# Designing a nanobody against a Kosmotoga DUF3795 domain-containing protein

Target, the DUF3795 domain-containing protein from Kosmotoga: MAFRHESYCGLYCGSCPFLMASRRDELDVIAERLEKDKKELFCEGCKGEQVSVFCKKCGIKQCALDHQVEFCFECDEYPCEKLQNFKNDDHPHHSVILKNLDSLKELGLEKWLELQQKRWSCQKCGTPFSWYDEKCQECGSELYNAVKEDRDIM

Starting nanobody, numbered sequentially along the chain: QVQLQESGGGLVQPGGSLRLSCAASGDSLYIFSMGWYRQAPGHQRELVAVKIGRRTSKYTESVKGRFTISRDNARKMVYLQMNSLKPEDTAVYYCNAEEKFIGSGGDDGKDYWGQGTQVTVSS

This is the structural model for those sequences.
Amino acid sequence: MAFRHESYCGLYCGSCPFLMASRRDELDVIAERLEKDKKELFCEGCKGEQVSVFCKKCGIKQCALDHQVEFCFECDEYPCEKLQNFKNDDHPHHSVILKNLDSLKELGLEKWLELQQKRWSCQKCGTPFSWYDEKCQECGSELYNAVKEDRDIM
Amino acid sequence: QVQLQESGGGLVQPGGSLRLSCAASGDSLYIFSMGWYRQAPGHQRELVAVKIGRRTSKYTESVKGRFTISRDNARKMVYLQMNSLKPEDTAVYYCNAEEKFIGSGGDDGKDYWGQGTQVTVSS
């Protein structure tokens, strides 16, 4: 099991552009744009063996590991100030982390992952999409992406 | 690659108003912020205003209350409404966009700049 789509903080890594590109062996374009080595971008998920350079020093992951929890909702301080600051840090895809953690706790991991996979698939043709895609790469349909979702939460 | 196109500069008398516009086009993942910097002759480029995401606006002190930044994320546009213009606002105004490549632990991104539009406030 190489790729892990769940995180500690409620993000769904299955819709992360780096994980998706890693799974598809499509990192070349992103690597060129970012002027980085593909090896730095490769990501098997927050809980995977290899994590992209952007997530290697995540304070929430380290906090979860220090407290020996699998998800932040298992911590006695949940929902802590660190999570609330992360939710509100102006990255649209972070805005749902508490809702995600609450639904993960209620539904269990297997069911939650099934629903997340459907949520991040084009409603018209089923093609998976990443957080900030605006139109489906296969059929061109408008996508309910992280920017739109963040707008609706406020 | 993101390209930025400014418009709306010009010559105006003190107390007048101008509205700058900037359009982002090209291939991008997520444009985290858009904003305006300015550079007068003999000075370094300085921040004027930036819109971060949908919620956060930041302004340099000298323009607070006079300038208003707004952003249309769907059209990838940023605007700067400049009211009560003063001669010291005379500068080349540059559009900036910051593209971020999302991760919970990293904040690495890339800045893009427009060619600049001249704003001249004469007495």
């Amino acid at each position: 099991m190489a790729f892990r789509h769940e995180s500690y903080c409620g993000l769904y890594c299955g819709s992360c552009p780096f994980l998706m590109a890693s799974r598809r062996d499509e990192l070349d374009v992103i690597a060129e744009r970012l002027e980085k080595d593909k090896k730095e971008l490769f990501c098997e998920g927050c809980k995977g063996e290899q994590v992209s350079v952007f997530c290697k020093k995540c304070g929430i992951k380290q906090c979860a590991l220090d407290h020996q929890v699998e998800f932040c909702f298992e911590c006695d301080e949940y929902p802590c100030e660190k999570l609330q600051n992360f939710k509100n840090d102006d990255h649209p895809h972070h805005s749902v982390i508490l809702k995600n953690l609450d639904s993960l706790k209620e539904l269990g991991l297997e069911k939650w992952l099934e629903l997340q996979q459907k949520r991040w698939s084009c409603q018209k043709c089923g093609t998976p999409f990443s957080w900030y895609d605006e139109k489906c790469q296969e059929c061109g349909s408008e996508l309910y992406n992280a920017v739109k979702e963040d707008r609706d939460i406020m | 690659q993101v390209q930025l196109q400014e418009s709306g500069g010009g010559l105006v008398q003190p107390g007048g108003s101008l509205r700058l516009s900037c359009a982002a086009s090209g291939d991008s993942l997520y444009i985290f912020s858009m904003g305006w910097y300015r550079q007068a002759p003999g000075h370094q480029r300085e921040l004027v205003a930036v819109k971060i995401g949908r919620r956060t606006s930041k302004y340099t002190e000298s323009v607070k209350g006079r300038f208003t930044i707004s952003r249309d994320n769907a059209r990838k546009m940023v605007y700067l409404q400049m009211n009560s213009l003063k001669p010291e606002d005379t500068a080349v105004y540059y559009c900036n966009a910051e593209e971020k490549f999302i991760g919970s632990g990293g904040d690495d991104g890339k800045d893009y700049w427009g060619q600049g539009t001249q704003v001249t406030v004469s007495s």

All structures and outcomes here come from comparing computed models, and none is measured.

## The binding loops and the target's charged residues

Should we expect L29F+S104P to boost binding? No, expect a steep decline from the starting design. In the binder, Leu29 of CDR1 grazes target Arg33 and Tyr132, while Ser104 of CDR3 rests on target Phe86. The mutant cannot be placed reliably on the target. Proline may restrict the loop's shape, but neither swap is tested alone.

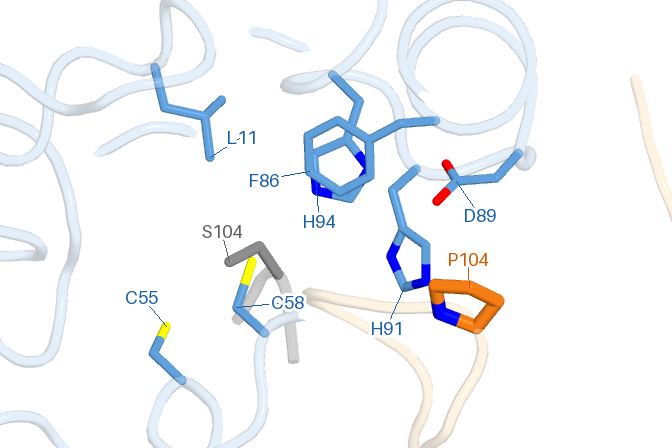
S104P overlaid on the earlier pose, with the old side chain gray, the new one orange, and target Leu11, Cys55, Cys58, Phe86, Asp89, His91 and His94 blue. Here and below, any dashes link polar atoms that lie close in one sampled model; the text goes by what most predictions agree on, which may be fewer bonds.

Should L29P+G106K bind worse than the starting design? No, it is predicted to bind better, and it becomes the current lead. Binder Pro29 brushes target Arg33 and Tyr132 as leucine did, while position 106 in CDR3 gives up a faint contact with target Phe54. The gains lie elsewhere: binder Phe101 reaches target Ile30, and the binder's Gly103 backbone and Tyr112 hydrogen-bond to target His91 and Arg33, respectively. The swaps may act indirectly, by changing how the loops sit.

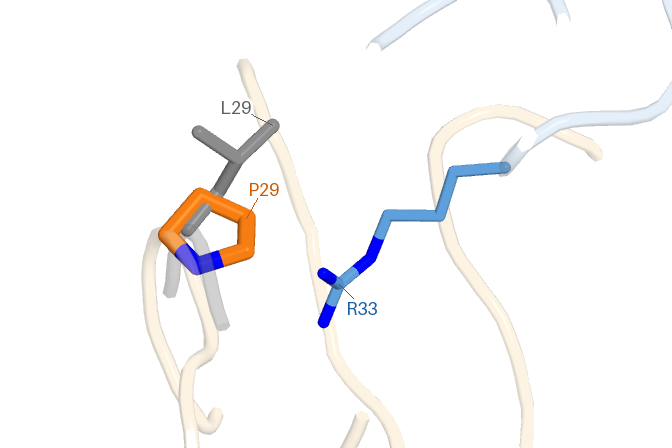
L29P beside target Arg33.

After R54G+K110T, how well does the nanobody bind? Probably far less well, according to the prediction. Binder Arg54 in CDR2 forms a salt bridge with target Asp150 and lies against Met154. Binder Lys110 in CDR3 pairs with target Glu35 and leans on Arg33. Neither replacement holds a steady contact, and binder Phe101 leaves target Pro17. Lost charge pairing is a plausible cause, though the salt bridges need not matter equally.

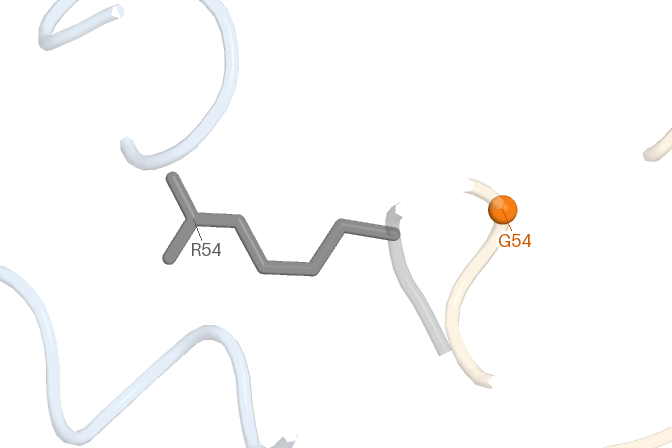
R54G, with the earlier binder overlaid on the new pose and no target residue near enough to draw.

## The surface around target Asp90, His91 and Pro92

Is F32Y+G53E neutral for binding? Yes, it is predicted to be about neutral, so the current lead stays. In CDR1, binder Tyr32 preserves phenylalanine's packing against target Asp90 and His91 and adds a hydrogen bond to Asp90. In CDR2, Gly53 only skims target Asp90, whereas Glu53 makes a salt bridge with target Arg151.

Binder Arg54 also gains contacts with target His91 and Pro92. However, binder Arg55 leaves target Met154, and binder Thr56 loses its hydrogen bond to target Asp90, so gains and losses may cancel.

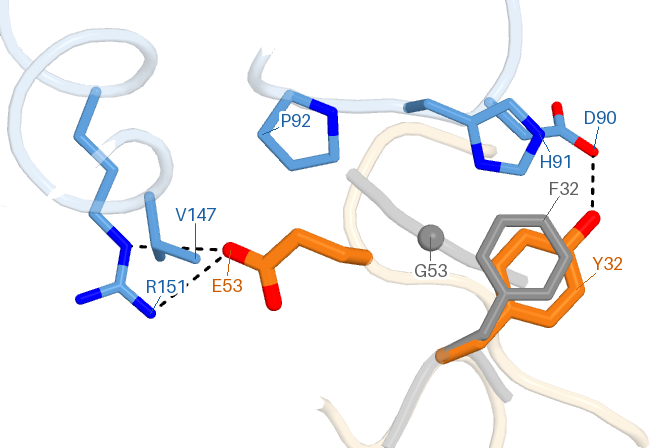
F32Y+G53E with target Asp90, His91, Pro92, Val147 and Arg151.

True or false: Y30Q+I52F would outperform the current lead? False, it is predicted to fall far short. Binder Tyr30 in CDR1 lies against target Pro92, Tyr132 and Val147, and binder Ile52 in CDR2 meets target Asp90. No dependable pose emerges for the mutant. Glutamine may cover that largely nonpolar patch poorly, or phenylalanine may crowd Asp90.

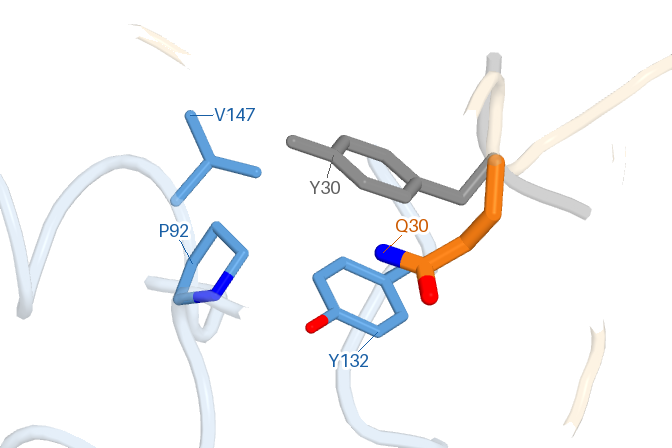
Y30Q overlaid on the earlier pose, with target Pro92, Tyr132 and Val147.

Is F32N+R55V likely to strengthen binding? No, a large decline is expected. The swaps remove the binder ring that covers target Asp90 and His91, along with a CDR2 arginine that touches target Met154 and hydrogen-bonds to the Asn88 backbone. Shorter side chains may fail to span these gaps, but the mutant's placement is too uncertain to tell.

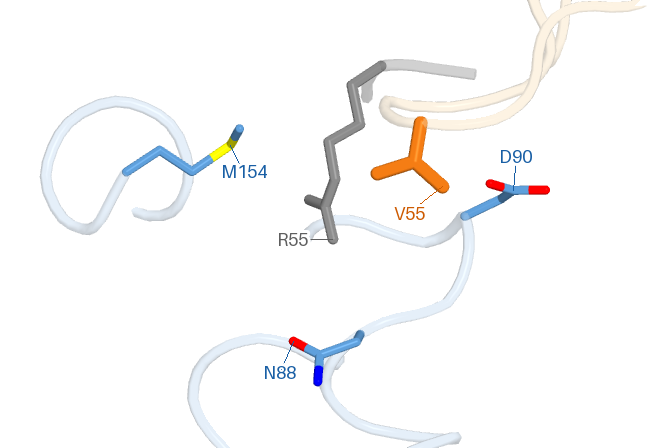
R55V with target Asn88, Asp90 and Met154.

In deciding what to keep, should we expect R54H+G109I to bind worse than the current lead? Yes, it is modelled as far worse, with no trustworthy pose. Histidine is shorter than binder Arg54 and mostly uncharged, making it a doubtful partner for target Asp150. Binder Gly109 in CDR3 just reaches target Leu34, and a branched side chain there could also disturb the loop.

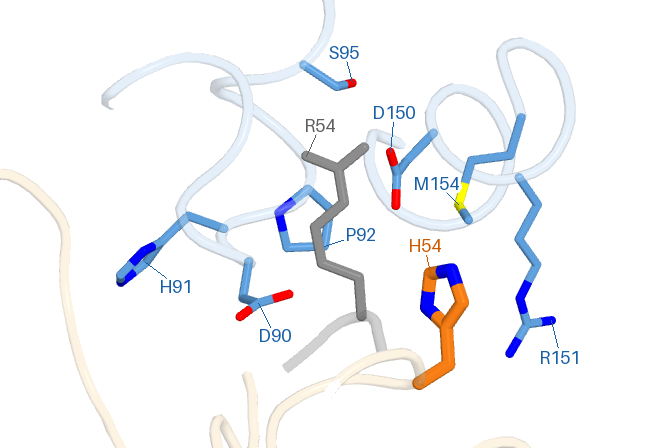
R54H with target Asp90, His91, Pro92, Ser95, Asp150, Arg151 and Met154.

## Target Arg33 and the neighboring nonpolar patch

How well does the nanobody bind after D27G+G103M? Much less well than before, the prediction suggests. The backbone hydrogen bond between binder Asp27 in CDR1 and target Arg33 disappears. In CDR3, Met103 keeps glycine's backbone bond to target His91 and adds packing against His91 and Tyr132. Yet binder Ile102 leaves target Pro17 and Trp131, and binder Arg55 leaves target Met154. A looser CDR1 or a displaced CDR3 could outweigh the new packing.

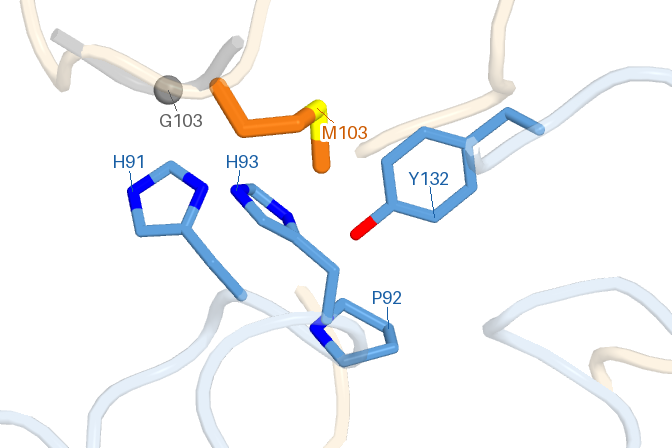
G103M with target His91, Pro92, His93 and Tyr132.

Is F101L+G109K a neutral change? No, it is predicted to be highly detrimental. Binder Phe101 in CDR3 nestles among target Pro17, Phe18, Ile30, Arg33 and Leu34, with binder Gly109 at the edge of Leu34. The mutant finds no convincing placement. Leucine is nonpolar but lacks the broad ring that may suit this patch, and losing the flexibility of Gly109 could contribute too.

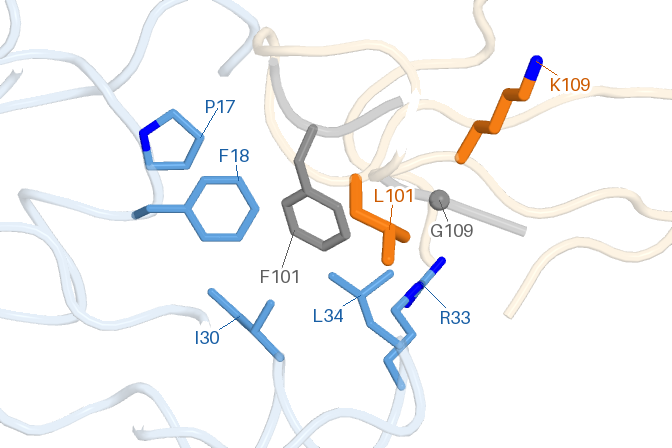
F101L+G109K overlaid on the earlier pose, with target Pro17, Phe18, Ile30, Arg33 and Leu34.

True or false: S28G+F101H would bind better than the current lead? False, it is expected to underperform. Binder position 28 in CDR1 grazes target Arg33 either way. Binder His101 still meets target Phe18, Ile30 and Leu34 but loses Pro17 and Arg33. New packing of binder Pro29 on target Arg33 and binder Arg54 on target Asp150 does not compensate. A smaller, more polar ring may match the nonpolar patch less well.

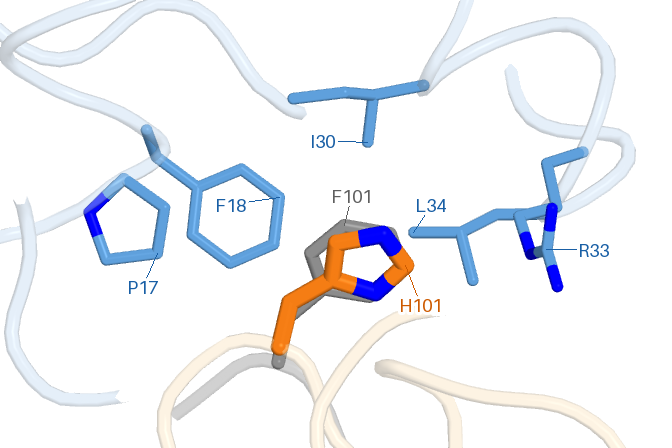
F101H with target Pro17, Phe18, Ile30, Arg33 and Leu34.

Should we expect a boost from D27V+R55L? No, expect binding to drop sharply. Binder Asp27 has a backbone hydrogen bond with target Arg33, and binder Arg55 bonds to the backbone of target Asn88 while touching Met154. The mutant's pose is unresolved, so its contacts are unknown. Nonpolar replacements may be poorly suited to these polar neighbors.

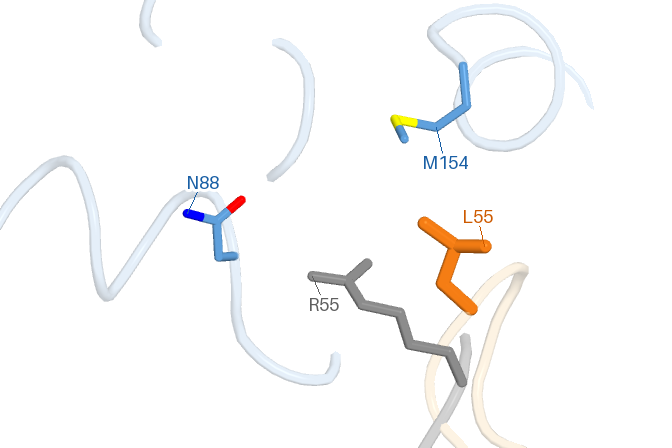
R55L with target Asn88 and Met154.

Would I102G+K110L bind worse than the current lead? No, it is predicted to bind better, and both swaps are carried forward. Binder Ile102 in CDR3 presses against target Pro17, Phe18, Phe54 and Trp131, whereas Gly102 only skims that area. Binder Leu110 gives up the salt bridge to target Glu35 and scarcely reaches Arg33.

Binder Phe101 also loses target Pro17, and binder Gly103 its bond to target His91. In exchange, binder Ser104 hydrogen-bonds to target His94 and binder Asp108 settles against target Phe18. Glycine may let CDR3 adopt a better fit, although the benefit cannot be assigned to either swap alone.

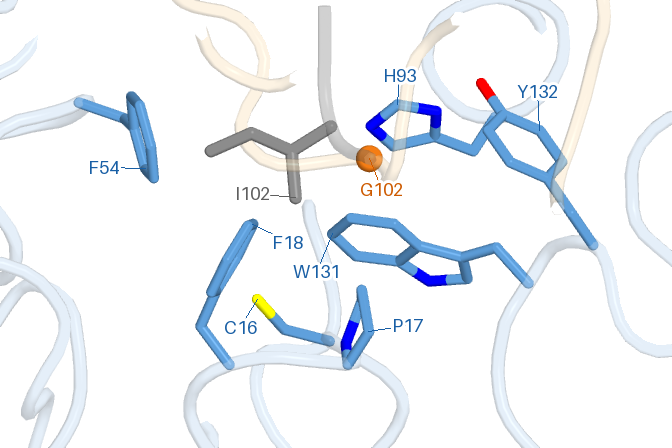
I102G with target Cys16, Pro17, Phe18, Phe54, His93, Trp131 and Tyr132.

After E99D+F101A, how well does the binder hold on? Its predicted binding is far weaker than the current lead's. Binder position 99 in CDR3 keeps its salt bridge to target Arg33 despite being shortened. Binder Ala101 retains target Phe18 but loses Ile30, Arg33 and Leu34. Target Arg33 also gains packing from binder Pro29 and loses its bond to binder Asp27. The missing ring is the likelier cause, in line with the other Phe101 mutants.

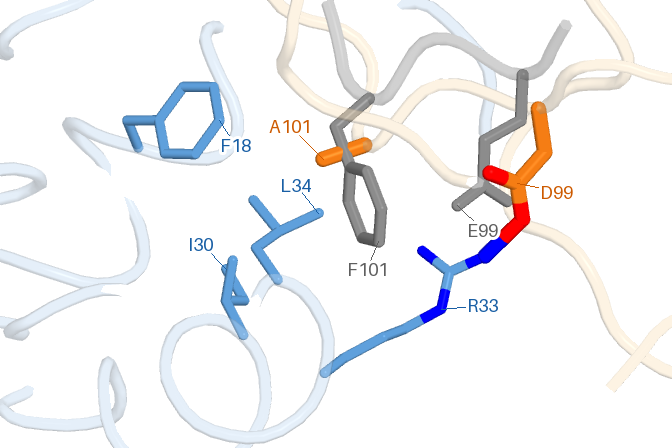
E99D+F101A with target Phe18, Ile30, Arg33 and Leu34.

## CDR2 and target Asp90 and Asp150

Is T56S+K100R neutral as far as binding goes? No, it is computed to be detrimental. Binder Ser56 hydrogen-bonds to target Asp90 just as threonine does. In CDR3, Arg100 keeps lysine's light touch on target His91 but not on Tyr132. Binder Arg54 even gains packing against target Asp150 and a bond to the Lys87 backbone. These contacts do not explain the decline.

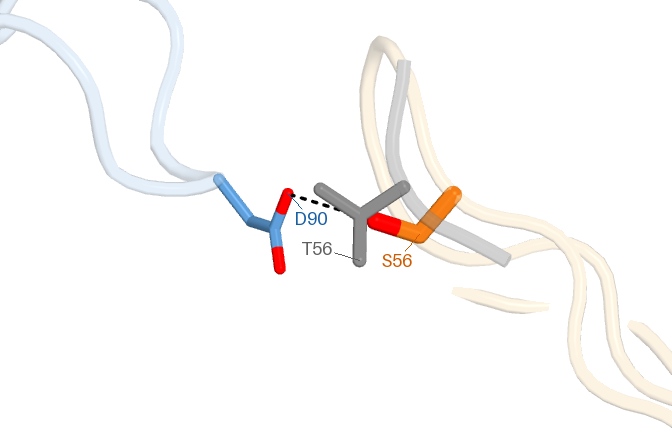
T56S beside target Asp90.

True or false: R54L+G105K would beat the current lead? False, it is predicted to bind less well. In the current lead, binder Arg54 engages both the charge and the backbone of target Asp150 and lies along Arg151 and Met154. Leucine keeps only the Arg151 contact. In CDR3, Lys105 loses glycine's slight contact with target Phe54, and binder Ser104 releases target His94. As with the other Arg54 mutants, leaving Asp150 without its partner may be costly.

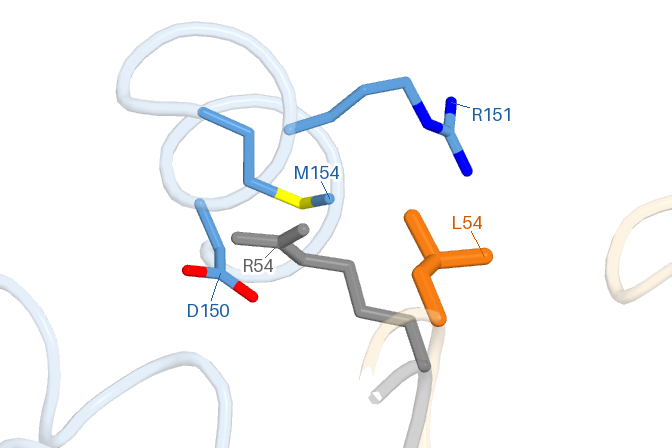
R54L with target Asp150, Arg151 and Met154.

## The tip and base of CDR3

Can we expect F32L+G103K to improve binding? No, expect a large decline. Binder Leu32 still meets target His91 but no longer covers Asp90. Binder Gly103 lightly touches target Phe18 and Phe54, while Lys103 packs against Phe54. Binder Lys100 and Leu110 gain target His91 and Leu34, respectively, but binder Phe101 loses target Ile30 and binder Ser104 its bond to target His94. Either the lost ring or added bulk at the loop tip could be responsible.

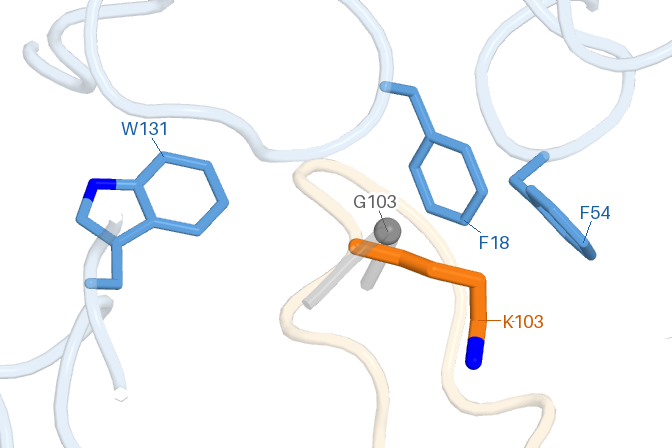
G103K with target Phe18, Phe54 and Trp131.

Should I52V+G102A bind worse than the current lead? Yes, far worse in the prediction. Binder Val52 rests on target Asp90 as isoleucine does, and binder Ala102 packs against target Pro17 and Trp131, which glycine only brushes. However, the hydrogen bonds from binder Ser104 to target His94 and binder Tyr112 to target Arg33 vanish. This CDR3 arrangement may depend on glycine's small size or backbone freedom, though an effect of I52V cannot be excluded.

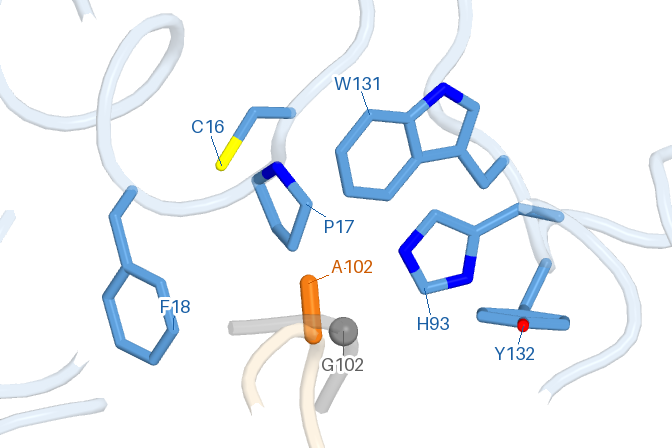
G102A with target Cys16, Pro17, Phe18, His93, Trp131 and Tyr132.

Does D27N+Y112R leave binding unchanged? No, it is predicted to weaken it. Binder Asn27 preserves the backbone bond with target Arg33. At the base of CDR3, Tyr112's hydrogen bond to that same arginine gives way to a nearby positive charge. Repulsion may outweigh the contacts gained by binder Lys100, Asp107 and Leu110 with target His91, Phe54 and Arg33, respectively.

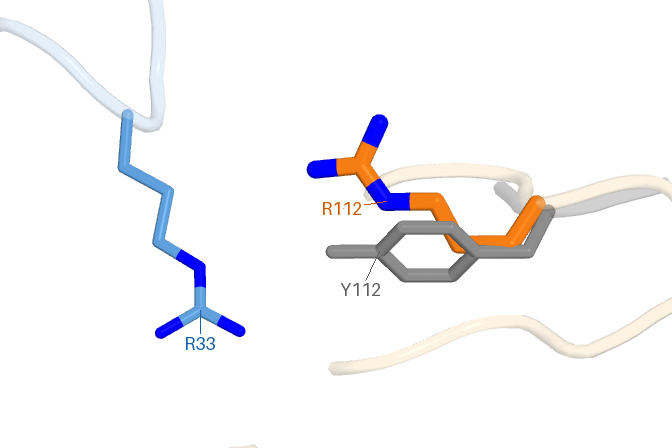
Y112R beside target Arg33.

## The whole interface

The best design overall carries L29P+I102G+G106K+K110L. It is predicted to bind far better than the starting nanobody, with moderate confidence in the modelled interface.

Final nanobody: QVQLQESGGGLVQPGGSLRLSCAASGDSPYIFSMGWYRQAPGHQRELVAVKIGRRTSKYTESVKGRFTISRDNARKMVYLQMNSLKPEDTAVYYCNAEEKFGGSGKDDGLDYWGQGTQVTVSS

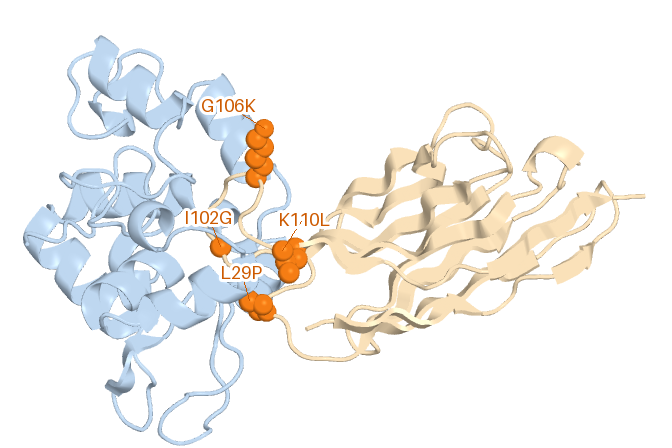
The final complex, with the target pale blue, the binder pale orange and the side chains that differ from the start as orange spheres.

What does this target want from a binder? Because the swaps come in pairs, preferences at single positions are inferences. The predictions favor aromatic side chains at the main packing sites: binder Phe101 against target Phe18, Ile30, Arg33 and Leu34, binder Tyr30 against target Pro92, Tyr132 and Val147, and phenylalanine or tyrosine at binder position 32 over target Asp90 and His91.

Around these rings, they favor matched polar partners. Binder Arg54 pairs with target Asp150, and binder Thr56 bonds to target Asp90, with binder Ile52 packed alongside. Target Arg33 is held by the binder's Glu99, Tyr112 and Asp27 backbone. At the CDR3 tip, the favored arrangement has glycines at 102 and 103, with Ser104 reaching target His94.

The predictions argue against removing the rings, replacing binder Arg54 or Arg55, adding bulk at binder Gly103 or Gly109, or putting a positive charge at binder position 112 beside target Arg33. They give little reason to add a local contact if the rest of the loop loses its fit.